Q: The target is spore coat protein Z from Chengkuizengella.

Target sequence: MGHFDRSICNCCVCPMQCVLKQLMEQQITIDFLRTTFGQITIPFTINRIEDFIVFTDQGNIAICQIVALGSIMDAEIKLKPIRKDFTGECVCCEDPMTNLLNSMKKEKISIPSSTITEATIEEVGEGIVLLRDLMTNTGAEFVIGIASTCQLDIVAPPI

Starting minibinder: PSEEVEEFASRLNPEDREIYLRAVRELREGRMSFKEAVLALLDVFKKNSELYLYMIILLKRIAQ

Modelled complex:
């Protein structure tokens, strides 16, 4: 039996797993990863993805807990297109954030809860924002970032 | 960057220093890409995580 209510989780978890598989296939390092309750700042590559778990030498990570990540490497990332039909009452909670960020493509934002002080919105897909030229509060810079629109709480102007 | 590379290399244990200097040489001579160099040095970076971002900045300058 599945342990998720798929009407609530599919929009958030499946898109992130798809992106993580692309990062794994391209051997892209993850140099910053923010979860709901913590972060990993020791660089790693993904060893395996199975049943919405990412297996790494820094620990096994529940994909539903991933808020944002960054890489010092560039990568070609294909995003699942934003859903066009929002007629259902049970749409994923990320839809408002996804739509907001999509209206702000090419603009710079901050994501304070993930310690991101500046990033450019490059592309938005279902449940996912692709960020370019990400900077954190320590001054660390990353070429790309990936954030879950389901997990983002606050999007603000650059700091 | 060769003075910065040598200074940084002096902070590494001998095995990691050799791996680092080899990767720098291959990158400088165009035989290794930036991505390849980062992957080749990943274990060195993990052992020296406090210096990671400085190492990446040096590698980016060399890759130009």
């Amino acid at each position: 039996m599945g342990h998720f209510d798929r009407s609530i989780c599919n929009c958030c978890v499946c898109p992130m797993q798809c992106v993580l598989k692309q990062l794994m296939e391209q051997q892209i390092t993850i140099d910053f990863l923010r979860t709901t309750f913590g972060q990993i700042t020791i660089p790693f590559t993904i060893n395996r993805i199975e049943d919405f778990i990412v297996f790494t030498d820094q620990g096994n990570i529940a994909i539903c807990q991933i808020v944002a990540l960054g890489s010092i490497m560039d990568a070609e990332i294909k995003l699942k297109p934003i859903r066009k039909d929002f007629t259902g009452e049970c749409v994923c909670c990320e839809d408002p954030m996804t739509n907001l960020l999509n209206s702000m493509k090419k603009e710079k934002i901050s994501i304070p809860s993930s310690t991101i002080t500046e990033a450019t919105i490059e592309e938005v897909g279902e449940g996912i924002v692709l960020l370019r030229d990400l900077m954190t509060n320590t001054g660390a810079e990353f070429v790309i970032g990936i954030a879950s629109t389901c997990q983002l709480d606050i999007v603000a102007p650059p700091i | 960057p060769s003075e910065e590379v040598e200074e940084f290399a002096s902070r590494l244990n001998p095995e990691d220093r050799e791996i680092y200097l080899r990767a720098v040489r291959e990158l400088r001579e165009g035989r290794m890409s930036f991505k390849e160099a980062v992957l080749a040095l990943l274990d060195v970076f993990k052992k020296n995580s406090e210096l990671y971002l400085y190492m990446i900045i040096l590698l980016k300058r060399i890759a130009q």

A: All structures and binding outcomes here are predicted rather than measured.

Q: What happens in round one, with binder substitutions Val38 to Asp and Leu39 to His?

A: Both sit on helix 3, where Val38 touches target Ile72 and Met73, and Leu39 touches that same methionine. Computed binding goes down sharply, and no reliable bound arrangement emerges. Polar groups probably suit this greasy patch poorly, though neither substitution can be blamed alone.

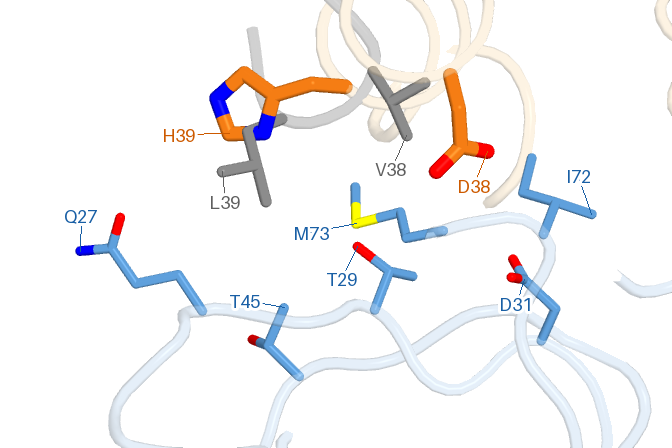
Val38 to Asp and Leu39 to His near target Ile72 and Met73, with old side chains gray, new ones orange and target residues blue. Each close-up shows one of several predicted models, with close polar atoms joined by dashes; the description keeps to bonds found in a majority of the models.

Q: What about Ile57 to Lys?

A: Ile57, on helix 4, has no lasting contact with the target. The variant outperforms the start in silico and becomes the best design so far. Lys57 makes no lasting contact either, but binder Leu42 gains target Phe44. Lysine may suit an exposed position better, although the contacts offer no direct explanation.

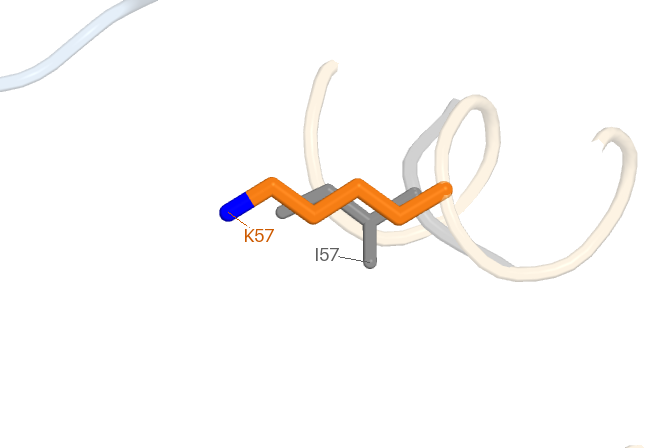
Ile57 to Lys, with no target residue near enough to show.

Q: With Lys57 in place, how does Tyr52 to Met fare?

A: Tyr52, on helix 4, hydrogen-bonds to target Asp31 and rests against it and Pro43. The substitution is predicted to be strongly deleterious, leaving the binder's placement uncertain. Methionine lacks both the ring and the hydroxyl, which plausibly anchor this spot.

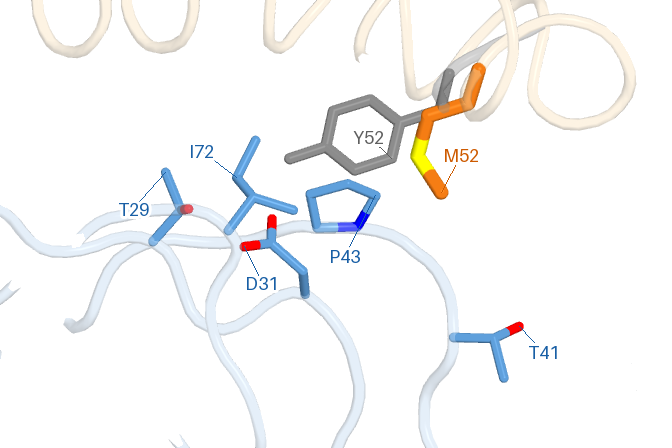
Tyr52 to Met beside target Asp31 and Pro43.

Q: And Phe34 to Arg?

A: Phe34, on helix 3, lies against target Ile72. This variant scores far below the best design so far and has no dependable docking arrangement. A flexible, charged side chain is probably a poor replacement for a ring against a hydrophobic surface.

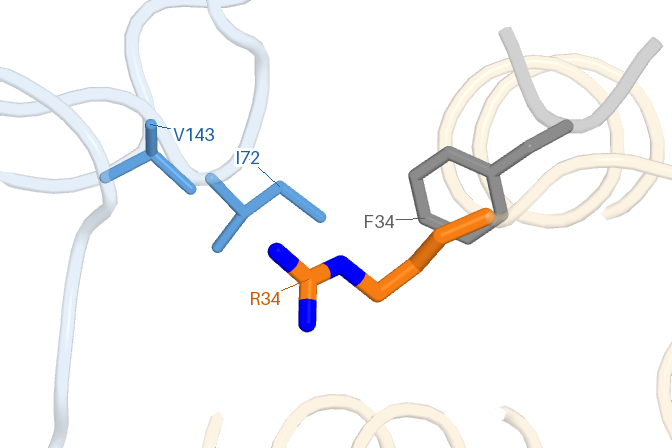
Phe34 to Arg near target Ile72 and Val143.

Q: What does Leu53 to Arg do?

A: Leu53, on helix 4, touches target Ala140. Computed binding goes down. Arg53 keeps that contact and hydrogen-bonds to the backbone of target Thr138, but binder Leu42 loses target Phe44. The new bond may not repay the lost packing.

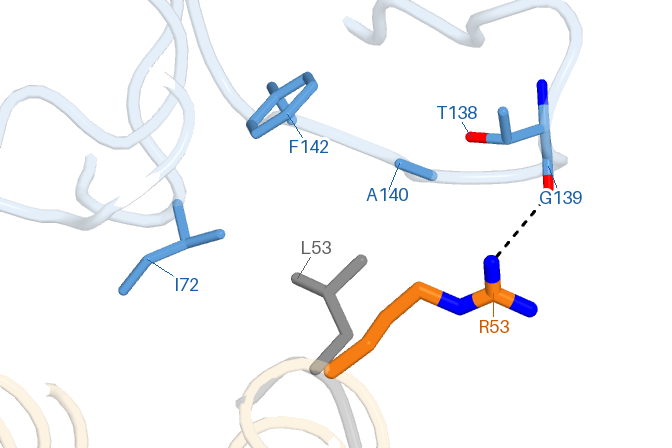
Leu53 to Arg beside target Thr138 and Ala140.

Q: How about Lys46 to Tyr?

A: Lys46, on helix 3, touches target Ile42 and forms a salt bridge with target Asp57. The variant is expected to be a much weaker binder, with no trustworthy model of the complex. Losing the charge, fitting in a bulky ring, or both could be responsible.

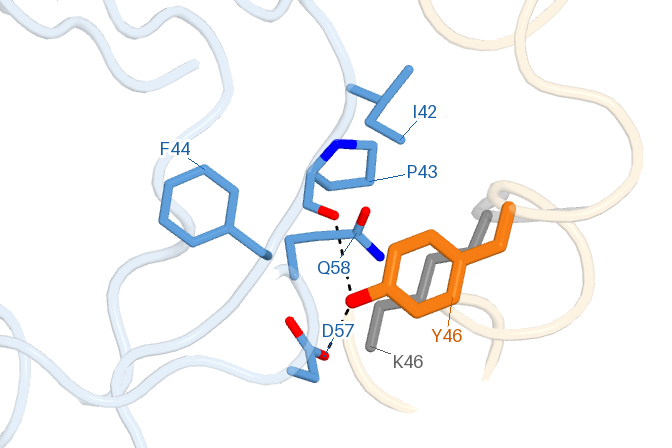
Lys46 to Tyr near target Ile42 and Asp57.

Q: Round seven pairs Leu42 to Gly with Phe45 to Leu. What follows?

A: On helix 3, Leu42 meets target Pro43 and Phe44, while Phe45 has no consistent target partner. The pair underperforms badly in silico, and the binder cannot be placed reliably. Glycine removes a packing side chain and may loosen the helix, but its effect is not isolated.

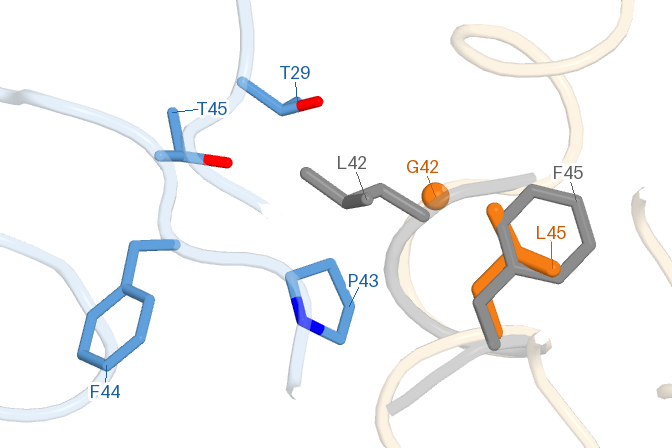
Leu42 to Gly and Phe45 to Leu, with target Pro43 and Phe44.

Q: What comes of Leu53 to Val?

A: The best design so far still has Leu53 against target Ala140. Valine scores far below it, with no convincing bound structure. Since the long arginine costs less, reach may matter here, and valine is also less comfortable in helices.

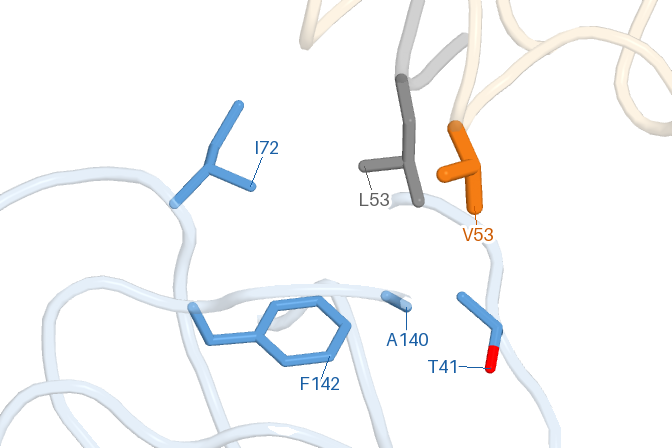
Leu53 to Val near target Ala140 and Phe142.

Q: And Asn48 to Asp together with Ile56 to Gly?

A: Asn48 sits in a loop without a regular target contact, and Ile56, on helix 4, presses on target Ile72. Computed binding goes up, so both substitutions carry forward.

Asp48 remains unengaged and Gly56 only grazes Ile72. However, binder Tyr52 now reaches Ile72 and hydrogen-bonds to target Thr29, while binder Lys46 gains target Pro43. The Lys46 salt bridge is lost, as are the contacts of Leu42 with target Phe44 and Leu53 with target Ala140. Removing bulk may let Tyr52 settle closer, though neither substitution earns separate credit.

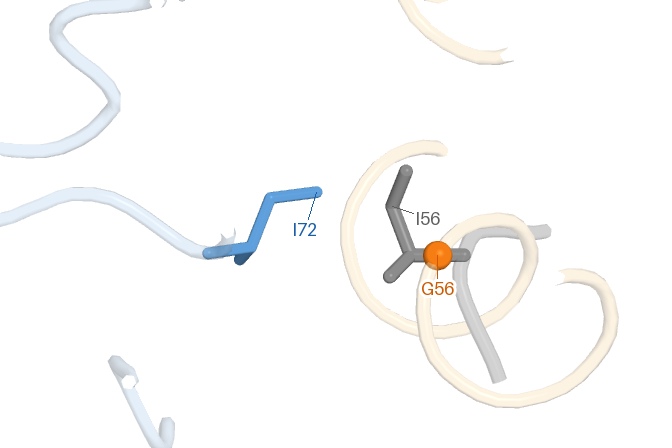
Ile56 to Gly beside target Ile72.

Q: On that background, what does Leu39 to Thr do?

A: Leu39 now lies against target Gln27 and Met73. The substitution is predicted to be deleterious. Threonine hardly reaches either residue, suggesting that it is too short and polar to fill the space.

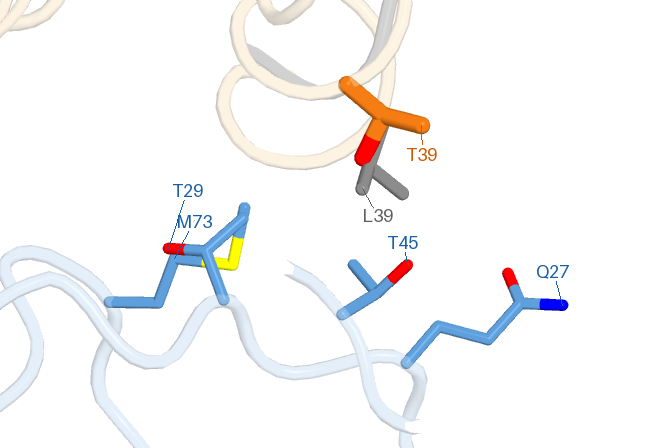
Leu39 to Thr near target Gln27 and Met73.

Q: What about Leu39 to Gln with Lys57 to Trp?

A: Leu39 has those same partners, and Lys57 just brushes target Glu141. Computed binding goes down steeply. Gln39 touches target Met73 and hydrogen-bonds to the Gln27 backbone, while Trp57 finds no stable partner. Binder Leu42 gains target Thr29, and Lys46 regains its salt bridge. These gains do not explain the drop, which might reflect a partly buried amide or an exposed tryptophan.

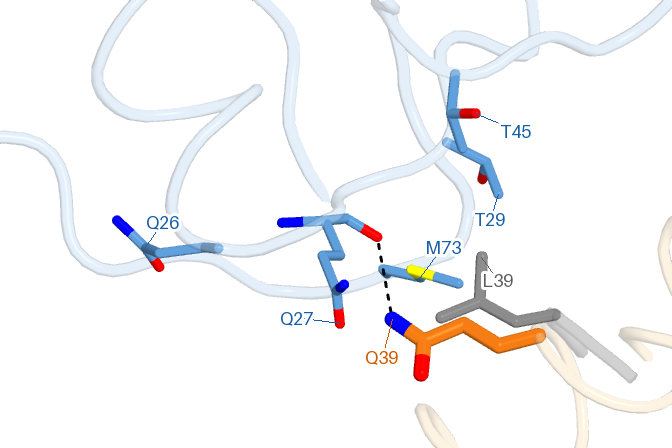
Leu39 to Gln beside target Gln27 and Met73.

Q: How does Phe34 to Ser compare?

A: Phe34 now covers target Ile72 and Met73. Serine greatly underperforms it in silico, yielding no credible binding arrangement. Together with the arginine result, this suggests a need for a large hydrophobic side chain.

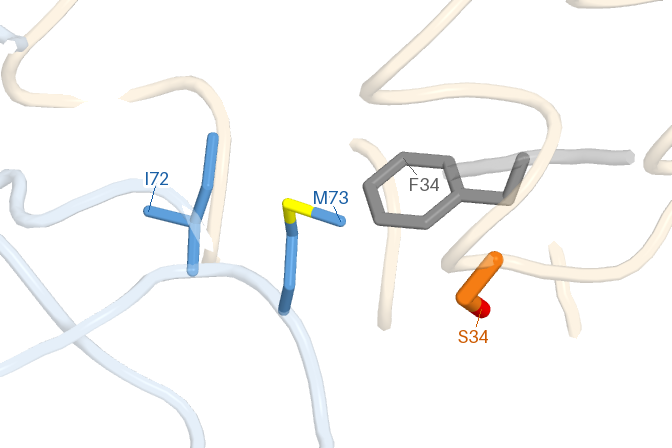
Phe34 to Ser near target Ile72 and Met73.

Q: Round thirteen combines Lys35 to Gln and Tyr52 to Leu. What is predicted?

A: Lys35, on helix 3, hydrogen-bonds to the target's Gln26 backbone and touches its Met73. Tyr52 hydrogen-bonds to target Thr29 and Asp31, nestling against Asp31, Pro43 and Ile72. The variant is expected to be a far weaker binder.

Gln35 keeps the lysine's contacts and adds a bond to the target's Gln27 backbone. Leu52 touches only Asp31 and Ile72, without hydrogen bonds. The Lys46 salt bridge returns, as does the Leu53 contact with target Ala140. Losing tyrosine is the likelier cause, given the methionine result.

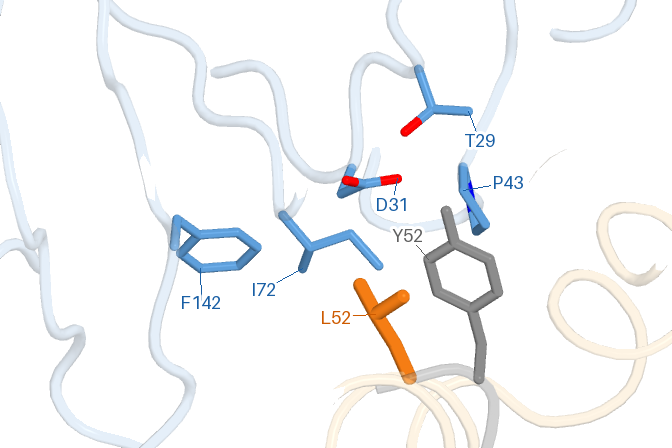
Tyr52 to Leu among target Thr29, Asp31, Pro43 and Ile72.

Q: And Lys35 to His with Leu39 to Gln?

A: Both original residues touch target Met73, with Lys35 also bonding to the target's Gln26 backbone and Leu39 meeting its Gln27. The pair scores far below the best design so far. Both replacements keep Met73, and His35 and Gln39 hydrogen-bond to the backbones of target Asp74 and Gln27, respectively. Every variant with a polar residue at 39 loses ground, so leucine's packing probably matters, though His35 may contribute.

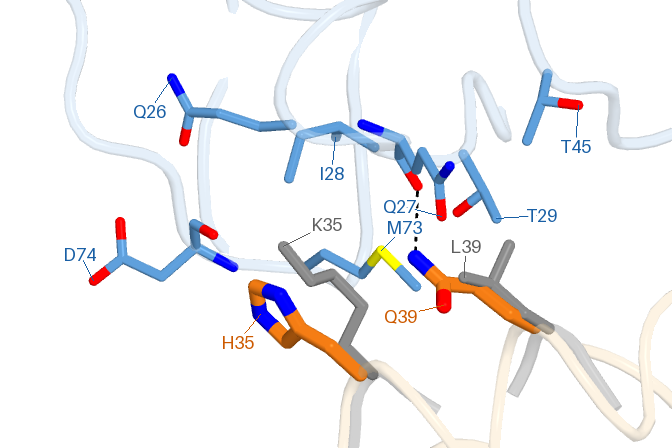
Lys35 to His and Leu39 to Gln near target Gln26, Gln27, Met73 and Asp74.

Q: What happens with Lys46 to Leu and Lys60 to Tyr?

A: Lys46 rests on target Ile42 and Pro43, while Lys60, on helix 4, skims target Ile72 and Val143. The combination is predicted to be highly deleterious. Leu46 retains only Ile42, and Tyr60 has no persistent target contact. Flexible, charged lysines may fit these sites better, but the two effects cannot be separated.

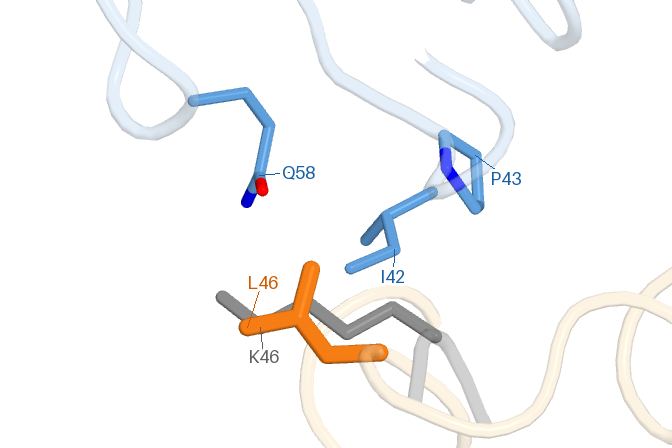
Lys46 to Leu beside target Ile42 and Pro43.

Q: How about Phe8 to Ile with Ser33 to Thr?

A: Neither Phe8, on helix 1, nor Ser33, in a loop, consistently touches the target. Computed binding goes up, and both substitutions are kept. The new residues also lack steady target partners, but binder Leu42 gains target Thr29 and Phe44. A subtle shift in the binder's fold is a possible, unconfirmed reason.

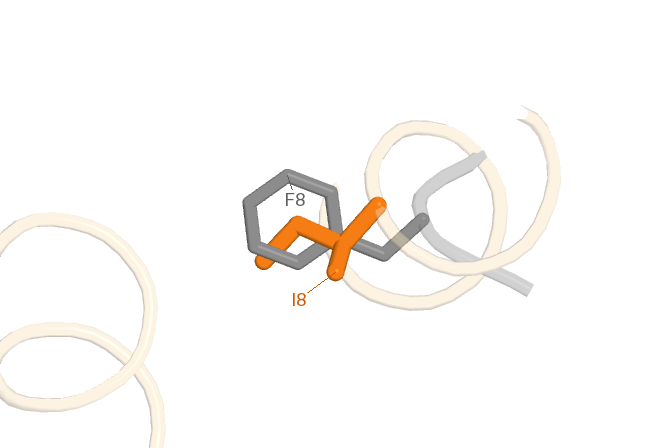
Phe8 to Ile, with no target residue close enough to appear.

Q: Which design is best overall?

A: It carries Phe8 to Ile, Ser33 to Thr, Asn48 to Asp, Ile56 to Gly and Ile57 to Lys. It is expected to be a much stronger binder than the start, and its interface is confidently modelled.

Final sequence: PSEEVEEIASRLNPEDREIYLRAVRELREGRMTFKEAVLALLDVFKKDSELYLYMGKLLKRIAQ

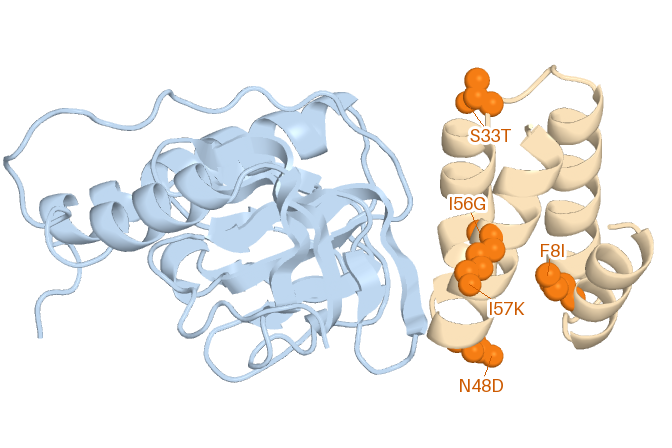
The final complex, with the target pale blue, the binder pale orange and side chains that differ from the start as orange spheres.

Q: What does this target want from a binder?

A: The predictions favor a hydrophobic face on helix 3, with Phe34, Val38 and Leu39 covering the target's Ile72 and Met73 patch, and Leu42 against its Thr29, Pro43 and Phe44. On helix 4, they favor Tyr52, which combines ring packing with hydrogen bonds to target Thr29 and Asp31, and Leu53, which ends up against target Phe142. A small residue at 56 may help, though it appears only alongside Asp48.

Lysines complete the modelled interface. Lys35 and Lys60 bond to the backbones of target Gln26 and Ile72, respectively, and Lys46 rests on target Pro43, its salt bridge apparently dispensable. At 57, lysine is preferred to isoleucine.

The predictions argue against making the hydrophobic face smaller or more polar, replacing Tyr52 or Leu53, and trading snug packing for extra hydrogen bonds.